# Tuning a minibinder against RaiA

The target is the ribosome-associated translation inhibitor RaiA from an unclassified Caudoviricetes virus, and the sequence used here may be just one domain of it. Its binding site is a helical surface that mixes hydrophobic side chains with polar and charged ones.

Target sequence: MISLEQSALHARVVENRLRKDFRQFAPLVEIELSVEGFIVKAVAGDDKLSFSDRRVVPFDCMECLVGAIDEASQRMRDKMSPHV

The starting binder, 64 residues long: PSEEEILKLINKIIKREIEEFRNSPDSKDEDVKEIIRDVISMAERLPQDNSELLEWLRKTLNAI

Backbone model:
Amino acid sequence: MISLEQSALHARVVENRLRKDFRQFAPLVEIELSVEGFIVKAVAGDDKLSFSDRRVVPFDCMECLVGAIDEASQRMRDKMSPHV
Amino acid sequence: PSEEEILKLINKIIKREIEEFRNSPDSKDEDVKEIIRDVISMAERLPQDNSELLEWLRKTLNAI
């Protein structure tokens, strides 16, 4: 699944940018394969706070993964920014 | 859309993400280089041919 692996590269870039801006929360952005579709999953947090985002993308819309990764990143930024 | 078109879209977005970070007022050159090196490392391990993206990444890294 070449498109999935390339989308993982996109997610890695987004994760790196998040880690730069929110290092204290150690954000991660991952793509998982499920029976329902691709899962774009973002998590972050520390000893006190926890932030997460999860979205399922249908298998028949690989181009939707691009938007889902960007939107997950933005939602995580919105959740984390009040605490920095 | 074909797999080729999707791959081109993803690569376009990756390049845009890196350029946006590079142009961010708060970014340090060292942080931008770190991200580019990480992406090069991952792209080299992928099974598909990423020669065009890798060439762009290496050129961009050298320009910083």

All structures and binding effects described here are computed predictions, not measurements. Each variant is compared with the reference, the best design up to that point, beginning with the starting binder. Residues belong to the binder unless marked as the target's.

1. What does D31→Q + M42→F + L46→I do? Predicted affinity is far lower. In the reference, D31 forms a salt bridge with target K20, while M42 and L46 both cover target L9. The variant cannot be placed reliably, so the lost charge and the reshaped hydrophobic side chains are both possible causes.

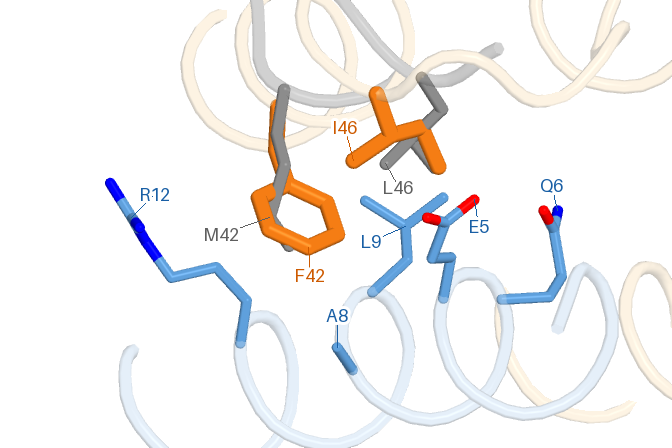
M42→F and L46→I overlaid on the reference pose near target E5, L9 and R12, with old side chains gray, new ones orange and target residues blue. The close-ups each come from a single predicted structure, whose polar contacts are dashed; only those that persist from model to model count as bonds in the text.

2. How does I14→Q + I35→V fare? It is predicted to bind much more weakly, with no dependable pose. I14 ordinarily lies against target L9 and H10, and I35 against target N16 and R17. Making one polar and shortening the other plausibly loosens both contacting helices.

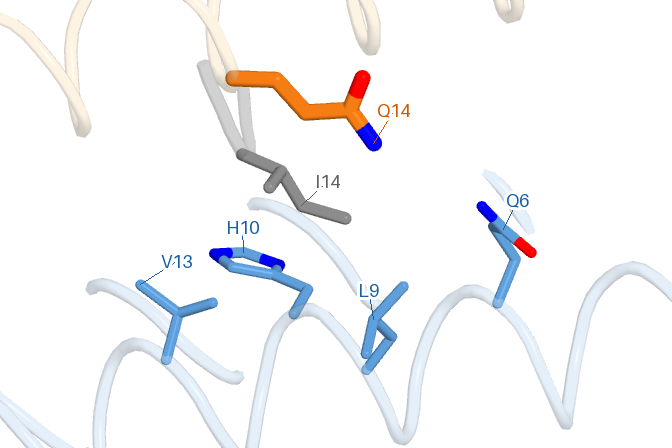
I14→Q on the reference pose, beside target L9, H10 and V13.

3. What follows from I10→T + F21→I + M42→V? The modelled interaction gets much weaker. Each smaller side chain gives up a neighbour: T10 loses target S7, I21 target K20, and V42 target A8. The salt bridge from D31 to target K20 also disappears, suggesting that thinner packing unsettles nearby polar contacts.

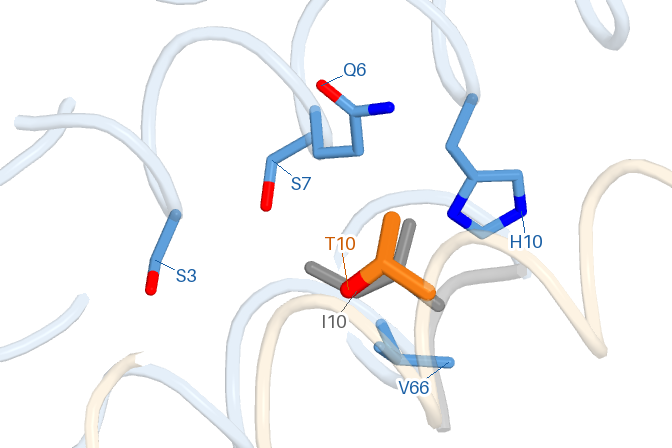
I10→T with target Q6, S7, H10 and V66.

4. How does the binder respond to E3→L + L7→Q + N11→H? The combination is predicted to be very damaging. L3 picks up target I2 as Q7 lets it go, and H11 keeps the hydrogen bond to target Q6. Elsewhere, Q48 gains a hydrogen bond to target E5, while E17 loses its backbone hydrogen bond with target R17. These trades do not readily explain so large a drop.

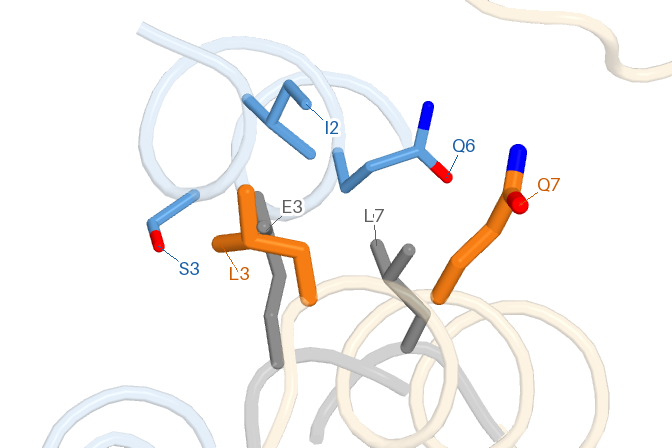
L7→Q and E3→L near target I2, S3 and Q6.

5. What about two tyrosines, P1→Y + D31→Y? Predicted affinity is much lower, and the binder's position becomes uncertain. P1 rests on target E63 in the reference. Tyrosine adds bulk at both sites and cannot reproduce D31's charge pairing with target K20, either of which could matter.

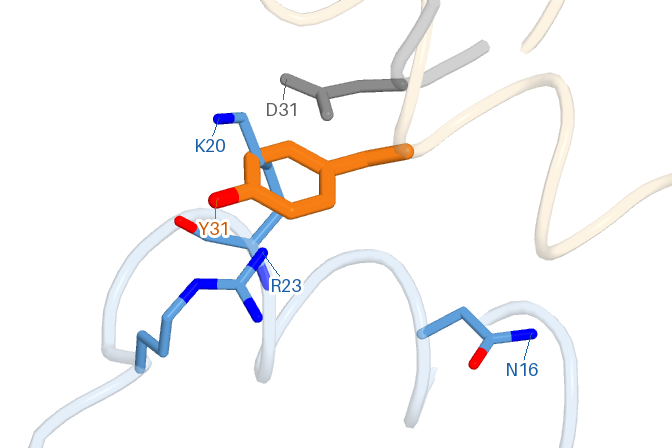
D31→Y on the reference pose, near target N16, K20 and R23.

6. Where does I14→W + Q48→N lead? To a far weaker modelled interaction with no well-defined arrangement. Tryptophan may be too large for I14's place against target L9 and H10, and the shorter asparagine may miss Q48's hydrogen bond to target Q6.

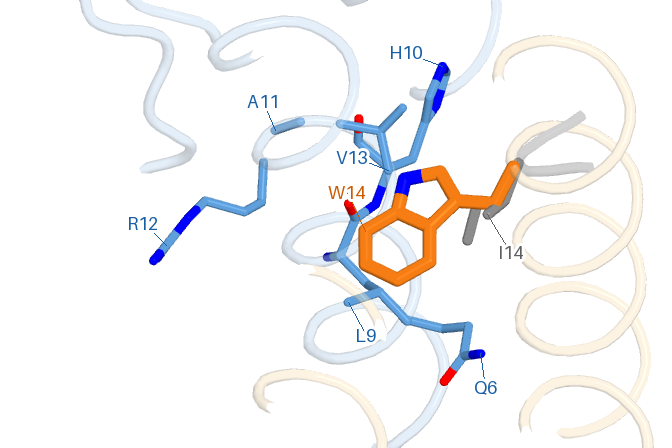
I14→W on the reference pose, among target L9, H10 and V13.

7. What is the effect of D31→F + Q48→D + L53→V? It is predicted to be severely damaging, leaving no trustworthy pose. F31 cannot form a salt bridge with target K20, and D48 would bring a negative charge to Q48's spot by target I2 and Q6. L53 only grazes the target, so any effect there may be indirect.

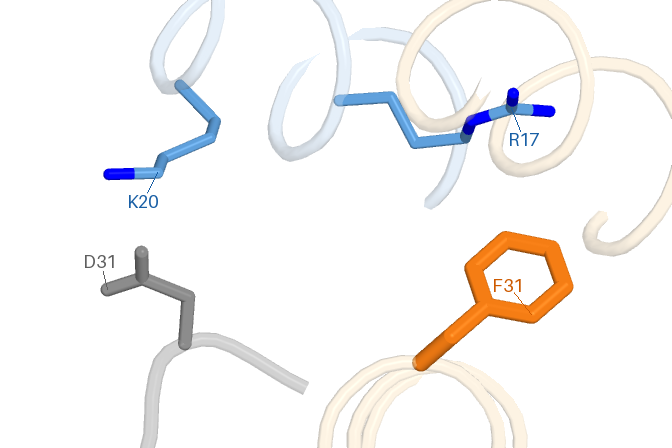
D31→F on the reference pose, with target R17 and K20.

8. How does I14→L + D38→Y compare? This variant is predicted to bind far more weakly, and its contacts are unresolved. Tyrosine removes the carboxylate that links D38 to target R12 and N16. Leucine keeps position 14 hydrophobic, but its different branching could contribute too.

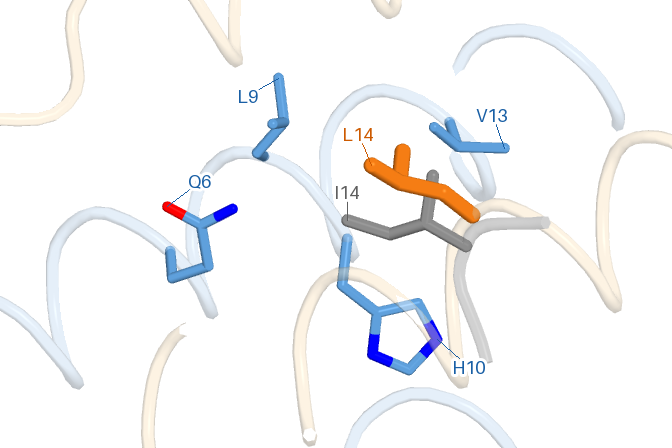
I14→L on the reference pose, beside target L9, H10 and V13.

9. What happens with I10→L + E17→D + I18→T? The modelled interaction weakens sharply, and no clear pose emerges. E17 normally lies on target V13 and pairs with target R17, a reach that aspartate may lack. The other mutations alter hydrophobic side chains near target Q6 and V13.

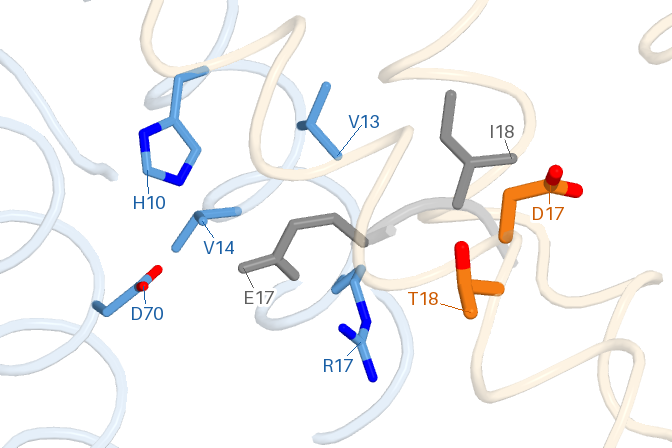
E17→D and I18→T on the reference pose, near target V13, R17 and D70.

10. Does P1→Q + S41→E make a difference? Yes, predicted affinity is higher, and this variant becomes the reference. Position 1 shifts from target E63 to target M62. Binder E3, I6 and L9 gain contacts with target I2, S3 and M62 respectively, while V39 eases off target L9. E41 has no lasting partner, and neither mutation can be credited alone.

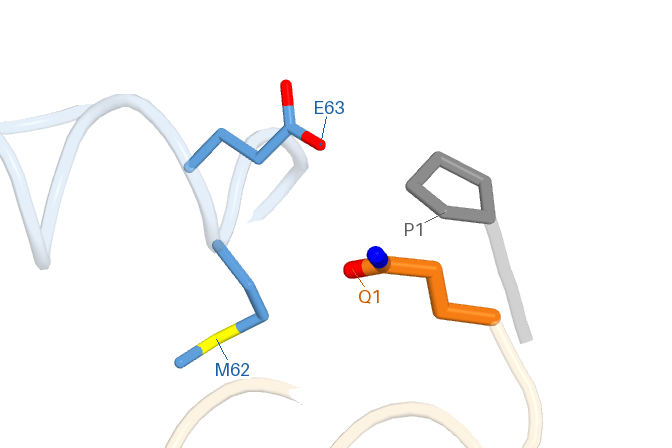
P1→Q beside target M62 and E63.

11. What comes of the loop mutations L46→S + N50→Q? Together they are predicted to be highly damaging. In the reference, L46 covers target E5 and L9, and N50 hydrogen-bonds to target Q6. Without a reliable model of the new complex, it is unclear which change matters more.

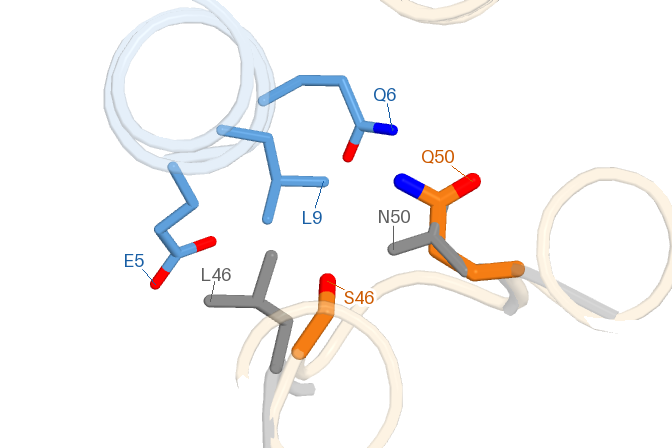
L46→S and N50→Q on the reference pose, with target E5, Q6 and L9.

12. And N11→F + N23→K + L46→M? Predicted affinity is far lower, with no settled binding mode. Phenylalanine cannot make N11's hydrogen bond to target Q6, which is one plausible cause. Methionine may also fit differently over target E5 and L9, whereas N23 has no steady contact to lose.

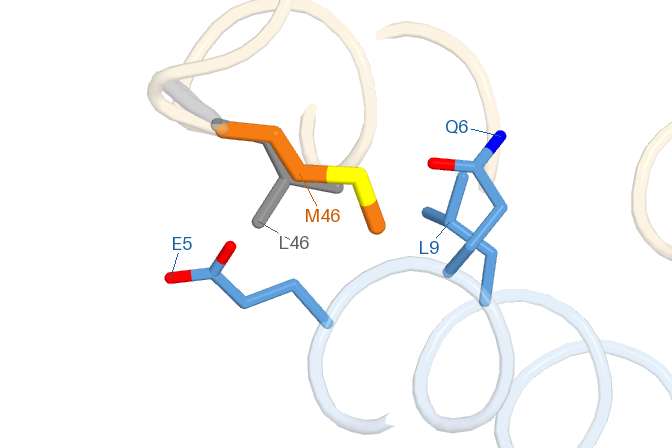
L46→M on the reference pose, near target E5, Q6 and L9.

13. How does Q1→P + I13→S + V39→A turn out? It is predicted to bind more tightly and is carried forward as the reference. P1 returns to target E63, and the contacts gained by E3, I6 and L9 lapse. S13 keeps target H10 but leaves target V66, and A39 stays marginal. Meanwhile, E17 gains packing against target V14 and R17, and I18 against target V13. The smaller side chains may let the first helix settle closer there.

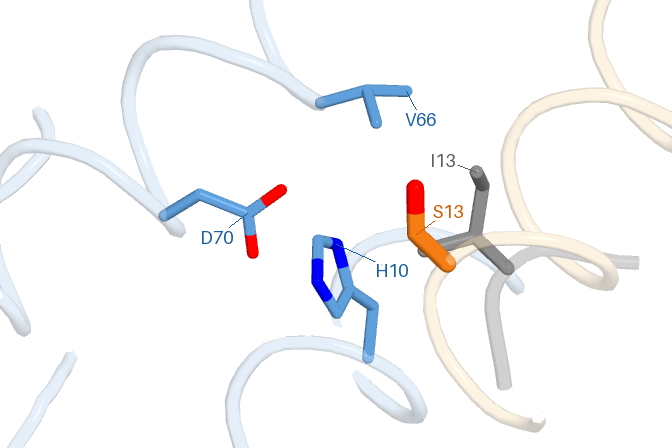
I13→S with target H10, V66 and D70.

14. What does I35→Q + P47→E bring? A much weaker modelled interaction, without a convincing pose. I35 sits against target N16, R17 and K20, whose carbon chains probably favor a hydrophobic partner. P47 touches target E5, so glutamate there could both repel the target and loosen the loop.

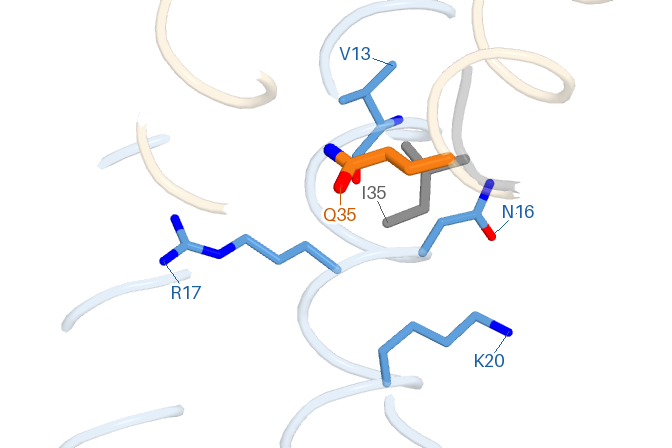
I35→Q on the reference pose, among target N16, R17 and K20.

15. Does D38→E + A43→G shift the balance? The pair is predicted to be tolerated, with about the same affinity, so the reference stays. E38 preserves the salt bridge to target R12 and the hydrogen bond to target N16, suggesting that charge matters more than length here. Position 43 only brushes target L9 either way.

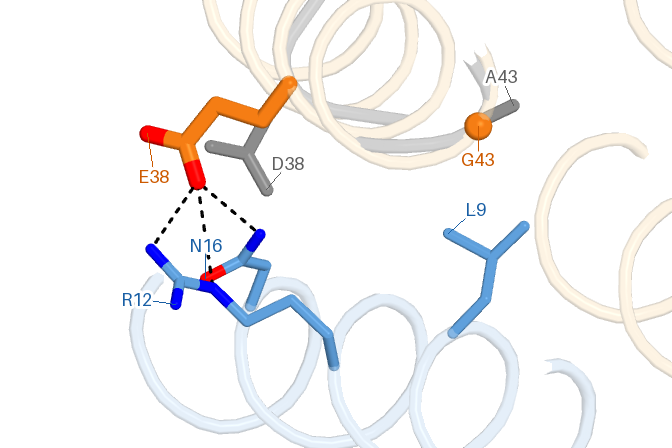
D38→E and A43→G near target L9, R12 and N16.

16. What results from E20→D + L46→S? Predicted affinity is essentially unchanged, and the reference is kept. D20 loses the salt bridge to target R17, and Q48 its hydrogen bonds to target I2 and Q6. S46 trades packing for a hydrogen bond to target E5, which may compensate. This points toward N50→Q as the problem in variant 11, although the backgrounds differ.

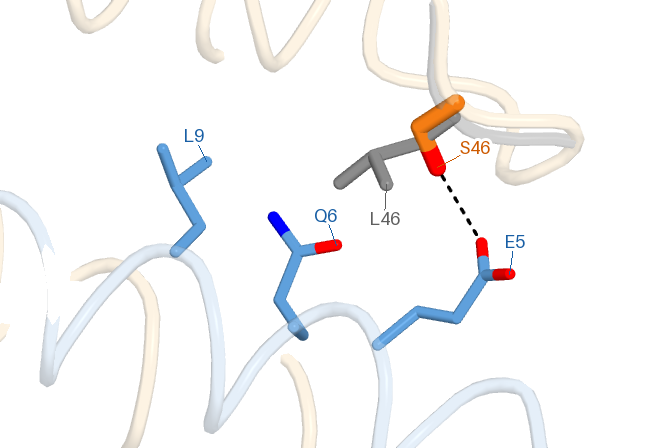
L46→S beside target E5, Q6 and L9.

17. How does R16→L + I35→H + L46→Y perform? It is predicted to bind much more weakly and cannot be positioned with confidence. Leucine forfeits R16's salt bridge to target D70. The new rings may also fit poorly where I35 meets target N16, R17 and K20, and where L46 meets target E5 and L9.

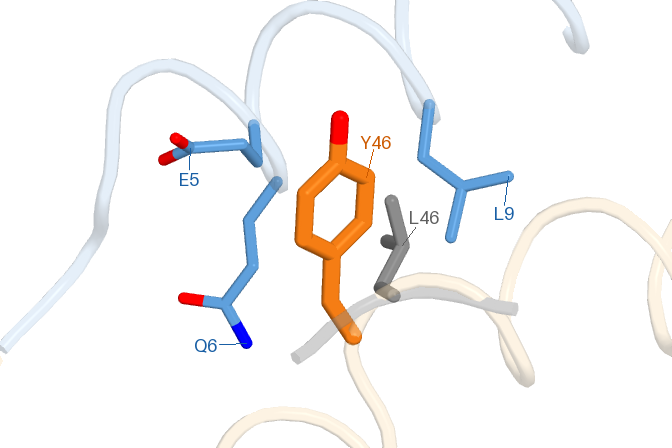
L46→Y with target E5, Q6 and L9.

18. What changes with L7→Y + P47→K + Q48→K? The modelled interaction stays about as strong, and the mutations are not adopted. Y7 retains target Q6 but loses target I2. K48 still touches target I2 without glutamine's hydrogen bonds, a loss perhaps offset by K47's backbone hydrogen bond with target E5 and a new contact between I6 and target E63.

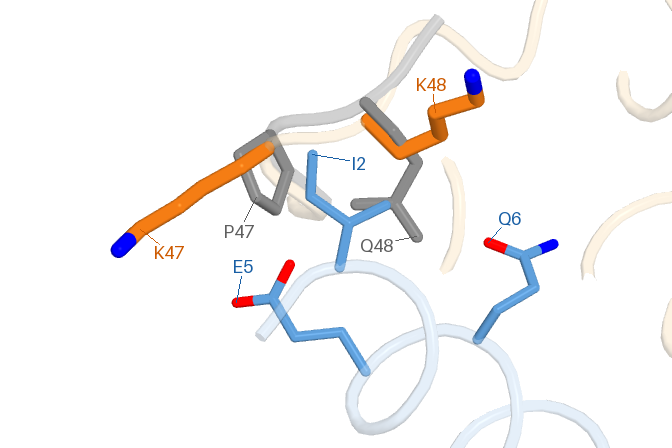
Q48→K and P47→K near target I2, E5 and Q6.

The best design overall is variant 13, which differs from the start by I13→S + V39→A + S41→E. Its predicted affinity is far higher than the starting binder's, and its interface is modelled with confidence.

Final sequence: PSEEEILKLINKSIKREIEEFRNSPDSKDEDVKEIIRDAIEMAERLPQDNSELLEWLRKTLNAI

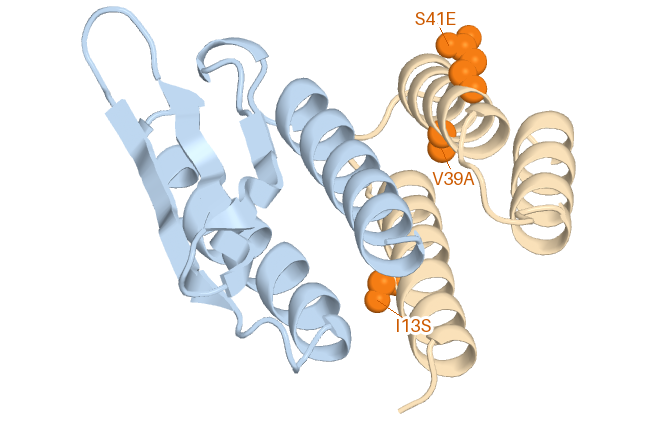
The final complex, with the target pale blue, the binder pale orange and side chains that differ from the start as orange spheres.

What does this target want from a binder? The predictions favor hydrophobic side chains along the middle of the site: I10 on target Q6 and V66, I14 and M42 around target L9, I18 on target V13, and F21 and I35 against target R17 and K20. Around these they favor matching charges, with acids at 17, 31, 34 and 38 facing target R17, K20, R23 and R12, and R16 facing target D70. The amides of N11 and N50 supply hydrogen bonds to target Q6.

Small residues suit positions 13 and 39 in the best model, and positions 20, 43 and 46 to 48 accept some substitutions. The predictions argue against replacing I10, I14 or I35, removing the acid at 31 or 38, or changing N11 or N50. Every variant that does so is predicted to bind far more weakly, though each also carries other mutations, so the role of any single position remains an inference.